Sequence variants of a minibinder against a DUF427 domain-containing protein

The target is a DUF427 domain-containing protein: MSDTTAERTHSVTTEPAVHRVRVLAGDQVLADSTRAVVLHETNHADRYYLPREDVNWDLLQETSSASHCPVKGDADDYWSLKSDPDTDVAWSYPTPFDYLQSIAGHVAFYSERVQVDAAELLPR

The starting binder is: MSREEEFERLLEEALREDPELREFLEKNPGFKEVLREVIARMREKYEKDGESFNVKDPEYGEILVKASKKERKLFWRLVDFFYERLFLQ

Backbone model:
Amino acid sequence: MSDTTAERTHSVTTEPAVHRVRVLAGDQVLADSTRAVVLHETNHADRYYLPREDVNWDLLQETSSASHCPVKGDADDYWSLKSDPDTDVAWSYPTPFDYLQSIAGHVAFYSERVQVDAAELLPR
Amino acid sequence: MSREEEFERLLEEALREDPELREFLEKNPGFKEVLREVIARMREKYEKDGESFNVKDPEYGEILVKASKKERKLFWRLVDFFYERLFLQ
Repeated sequence: MSDTTAERTHSVTTEPAVHRVRVLAGDQVLADSTRAVVLHETNHADRYYLPREDVNWDLLQETSSASHCPVKGDADDYWSLKSDPDTDVAWSYPTPFDYLQSIAGHVAFYSERVQVDAAELLPR
Repeated sequence: MSREEEFERLLEEALREDPELREFLEKNPGFKEVLREVIARMREKYEKDGESFNVKDPEYGEILVKASKKERKLFWRLVDFFYERLFLQ
């Protein structure tokens, strides 16, 4: 082990998002949450994970996609828009590794495929 | 140490620590080669900004796609062992 003073070379952390997060496809609101969790990952843009109850499931359908991340766990749930069923726009880790329980069962969206808006923190 | 010597050493260590993985590879020898491919790909991705580290079943051929849920879980445990030792320390 050659690095004792720096963060791990592939680190993942989370914290509560301090803003309302909305997810849109064109004029349609796919999700709208004040309880999102923001995930920070080495060399990646931040991702917002939203509680499932804040997602508009009427607009989405499950797909058969799945993947494995060696630092997050199994992403066993993927979704596409019903209007564009061949393109995944969302995913979830239903059973992430223990240190990431904050995102368990939450839903993240590809910001390159749908619009993800996080507003600035409002004064209390 | 060569990449092949490193691979074999880590594999021996993983199998010594987890007998279920040993049984898995004995019953499914093709997964050793898939493991090599996954680890090689992860090394390539490790050095690139913004690349996903997620491993998707179709990238690595029919053996992983056709594997049972239990077999895939065991395979991912083996992959995770290598990833931790090679990249996370």

All structures and effects described here are computed rather than measured, with each effect judged from a predicted model of the interface.

The first variant, Trp76Tyr, is expected to reduce affinity. Both rings, on the binder's fifth helix, rest against target His68, but the variant loses the contact between binder Met42 and target Pro70. New contacts elsewhere apparently do not compensate, and the starting binder remains the parent sequence.

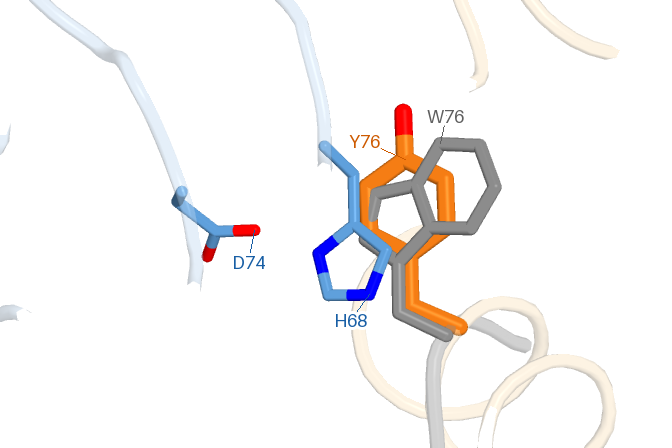
Trp76Tyr is shown with target His68 and Asp74, with the old side chain gray, the new one orange and target residues blue. Throughout, dashed lines are the polar contacts of just the one model drawn; only those that persist from model to model count as bonds in the text.

Glu51Phe gives a large predicted gain. The glutamate, in a binder loop, has a backbone hydrogen bond to target His44, whereas phenylalanine lies against target His10. The binder shifts, and its Gly50 takes over the bond to His44, while its Phe53 and Val55 pair backbone to backbone with target His68 and Ala66. The ring may help by settling the whole loop into a better register. This variant becomes the parent sequence.

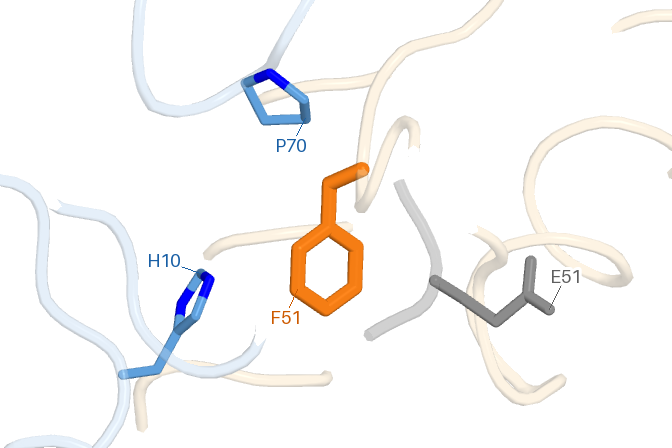
Glu51Phe is shown with target His10 and Pro70, with the old binder superimposed on the new pose.

Val55Met, in the same loop, is computed to be unfavorable and is not kept. Either residue touches target Ala66 and bonds to its backbone, so the contacts do not explain the loss. Valine's branched side chain may better support an extended backbone.

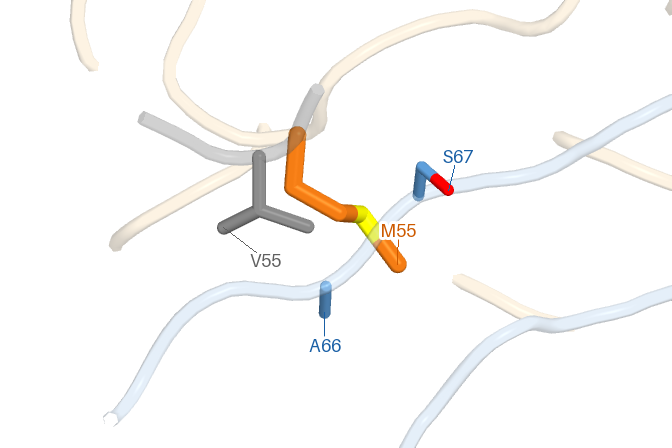
Val55Met is shown with target Ala66 and Ser67.

The Phe31Lys/Trp76Tyr variant is expected to be a much weaker binder. Position 31, in the binder's third helix, has no lasting target contact with either residue, while Tyr76 reaches target Asp74 as well as His68. The binder moves, and its Gly50 loses the bond to target His44. This variant alone cannot apportion the loss, and it is discarded.

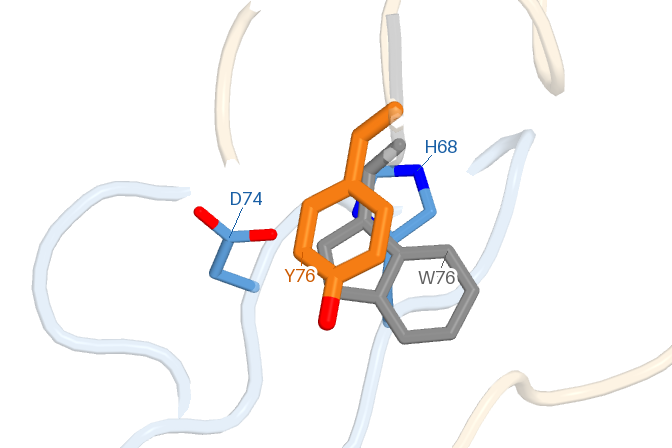
Trp76Tyr from the double mutant is shown with target His68 and Asp74.

Trp76Tyr alone, now in the parent sequence carrying Phe51, is expected to enhance affinity and is carried forward. Tyrosine keeps the contact with target His68 and adds one with Asp74, which it lacks in the first variant. The shift accompanying Phe51 probably lets the same mutation act differently. The comparison also implicates Phe31Lys in the preceding loss, perhaps because a charge in place of a hydrophobic ring disturbs the binder's fold.

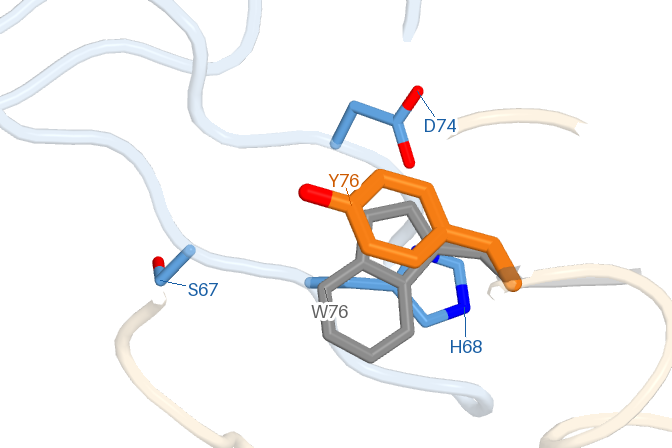
Trp76Tyr is shown with target Ser67, His68 and Asp74.

Ser52Thr/Leu86Ile brings a predicted gain, and both mutations enter the parent sequence. In the binder loop, serine grazes target His68, Cys69 and Tyr93, and threonine extends this light contact to Ser67 and Lys72. Position 86, in the fifth helix, stays clear of the target. The added methyl group may fill a little space, but neither mutation can be credited separately.

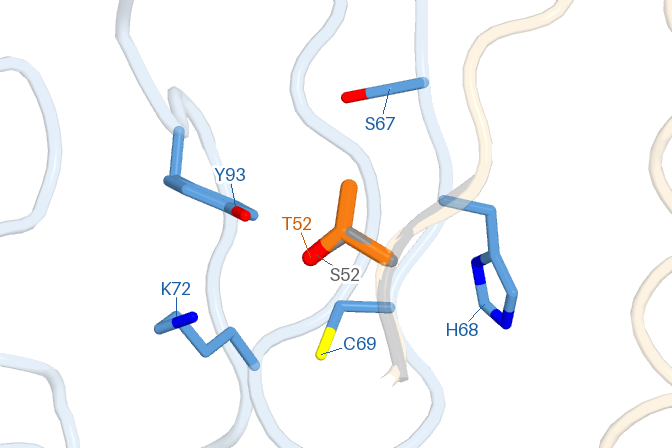
Ser52Thr is shown with target Ser67, His68, Cys69, Lys72 and Tyr93.

Glu47Met/Val79Met is expected to hurt and is dropped. The backbone hydrogen bond at position 47, in the third helix, moves from target Asn43 to Thr9. In the fifth helix, Met79 meets target His68, where valine only brushes Pro70. The cost may lie in the loop, since binder Gly50 and Phe51 lose their holds on target His44 and His10.

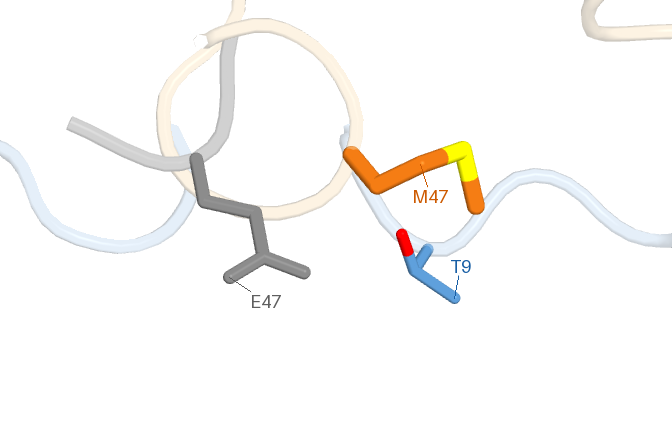
Glu47Met is shown with target Thr9, with the old binder superimposed on the new pose.

Phe53Ser produces a predicted loss. Phenylalanine both leans on target His68 and bonds to its backbone, whereas serine makes no persistent contact. The binder shifts, and its Phe51 leaves target His10 and Pro70. The large side chain seems to keep the loop in place, and Phe53 is retained.

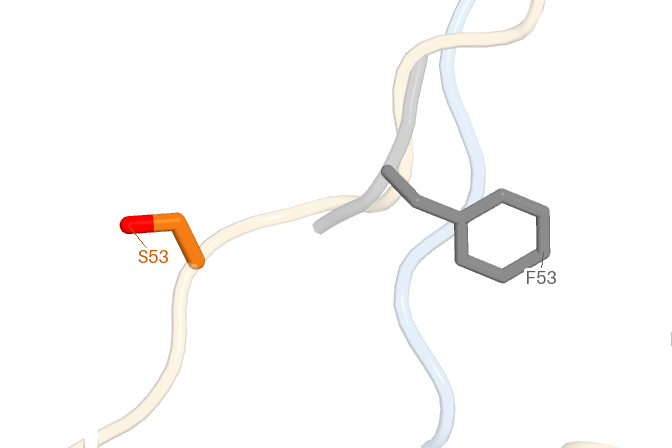
Phe53Ser is shown with the old binder superimposed on the new pose and no target residue near enough to draw.

Asp80Tyr/Phe87Val, both in the fifth helix, is computed to be strongly unfavorable and is rejected. Tyr80 still touches target Pro70 but lacks the aspartate's hydrogen bond to target His68. Val87 skims target Thr9, where phenylalanine has no stable contact. Losing the short hydrogen-bond acceptor is a plausible cause, although either mutation could contribute.

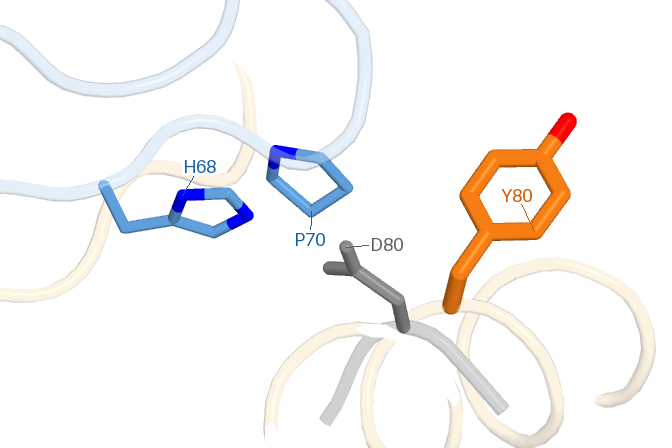
Asp80Tyr is shown with target His68 and Pro70.

Gly50Leu/Tyr83Phe leaves predicted affinity about the same, and the parent sequence stands. Either ring at position 83, in the fifth helix, covers target Pro70 and Val71, suggesting that this nonpolar patch does not need the hydroxyl. Leu50 gives up the backbone bond to target His44, but binder Asp49 gains hydrogen bonds to target His10 and Asn43, which may compensate.

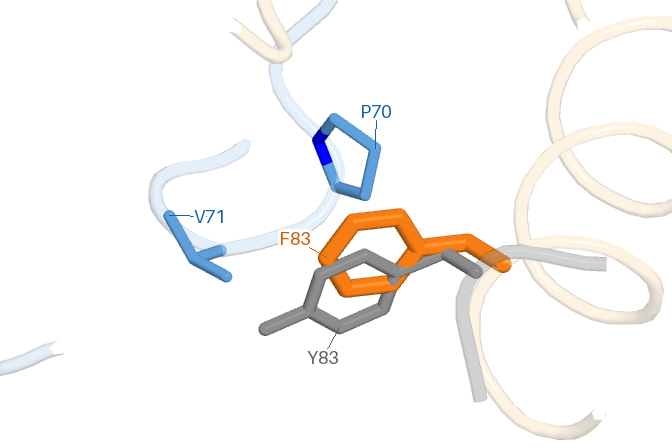
Tyr83Phe is shown with target Pro70 and Val71.

With Thr52Glu, the design is expected to be a weaker binder. In place of threonine's light contacts, glutamate presses against target Cys69 and forms a salt bridge with target Lys72. It also approaches target Glu41, and repulsion between the acids may outweigh the bridge. Thr52 stays.

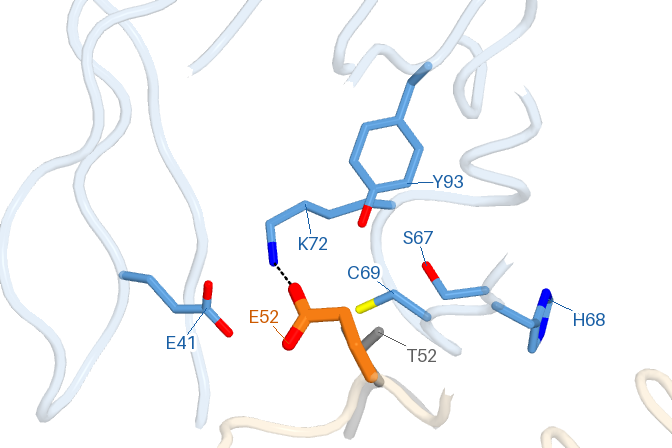
Thr52Glu is shown with target Glu41, Ser67, His68, Cys69, Lys72 and Tyr93.

Thr52Gln/Phe87His gives a large predicted loss and is set aside. Both residues gain contact: Gln52 hydrogen-bonds to target Ser67 and lies against Cys69, and His87 reaches target Arg8. However, the binder shifts, separating its Met42, Gly50 and Phe51 from target Pro70, His44 and His10, respectively. The local gains appear to come at the expense of the wider fit.

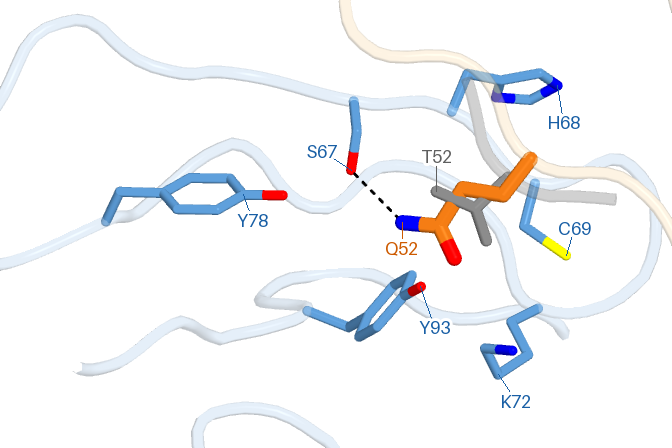
Thr52Gln is shown with target Ser67, His68, Cys69, Lys72, Tyr78 and Tyr93.

Phe87Leu is expected to reduce affinity and is not adopted. Neither residue touches the target consistently, so the contacts offer no explanation. The result does suggest that replacing Phe87 contributes to the losses of both double mutants that alter it.

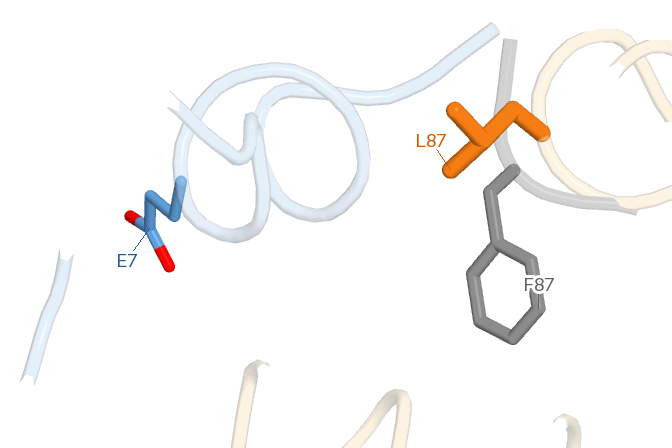
Phe87Leu is shown with target Glu7.

Tyr76Leu is computed to be highly unfavorable. Leucine still meets target His68 but no longer reaches Asp74, and binder Lys56 loses its hydrogen bond to target Ser64 and its contact with Ser65. The longer, polar-tipped ring seems better able to span the histidine and aspartate, and Tyr76 is kept.

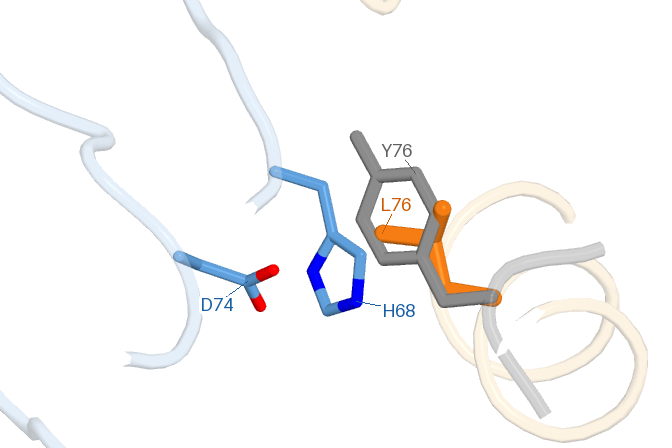
Tyr76Leu is shown with target His68 and Asp74.

Lys73Ser, also in the fifth helix, is expected to hurt. Lysine forms a salt bridge with target Asp74, while the short, neutral serine has no regular partner on the target. The missing charge pair probably accounts for the loss, and the parent sequence is unchanged.

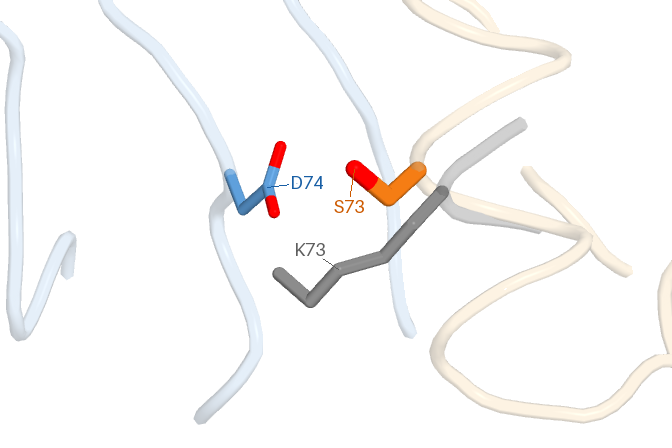
Lys73Ser is shown with target Asp74.

Gly50Val/Lys56Asp is expected to reduce affinity sharply and is not kept. Val50 lacks the backbone bond to target His44. Lys56 hydrogen-bonds to target Ser64 and lies along Ser64 and Ser65, whereas aspartate only grazes target Ala66 and Ser67. The binder shifts and its Phe53 parts from target His68, suggesting that one or both mutations pull the loop out of register.

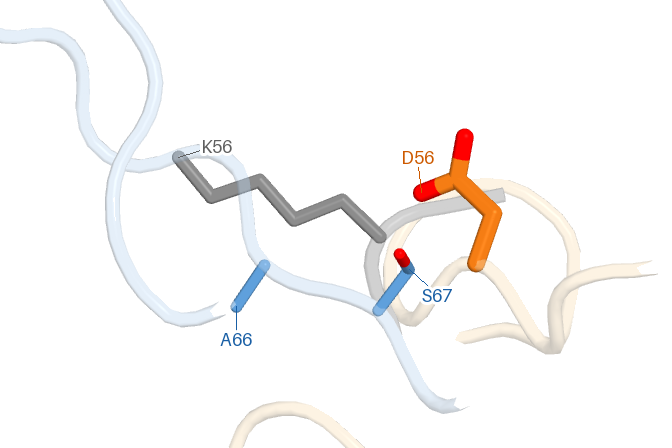
Lys56Asp is shown with target Ala66 and Ser67, with the old binder superimposed on the new pose.

The best design carries Glu51Phe/Ser52Thr/Trp76Tyr/Leu86Ile. Its interface is modelled with confidence, and it is expected to be a much stronger binder than the starting design.

Its sequence is: MSREEEFERLLEEALREDPELREFLEKNPGFKEVLREVIARMREKYEKDGFTFNVKDPEYGEILVKASKKERKLFYRLVDFFYERIFLQ

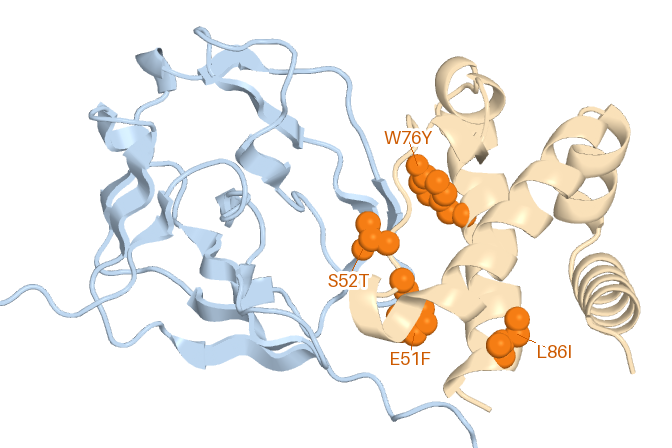
The final complex is shown with the target pale blue, the binder pale orange and the side chains that differ from the start as orange spheres.

The predictions favor a binder that grips the target's Ser64 to Asp74 segment with a loop and a helix. In the loop, they favor an aromatic residue at 51 against target His10, Pro70 and Val71, with Phe53 and Val55 pairing with the backbone of target His68 and Ala66. A small, neutral residue suits position 52, and the best design retains Lys56 beside target Ser64. On the helix, they favor a positive charge at 73 for target Asp74 and, once Phe51 is present, tyrosine at 76 across target His68 and Asp74. An acceptor such as Asp80 for target His68 and a ring at 83 over target Pro70 and Val71 complete the site, though these are varied only in double mutants.

The predictions argue against an acid at 52 near target Glu41, against serine at 53 or 73, and against leucine at 76. They also disfavor replacing binder Phe31 or Phe87 simply because neither holds the target directly, and accepting new contacts that displace the loop.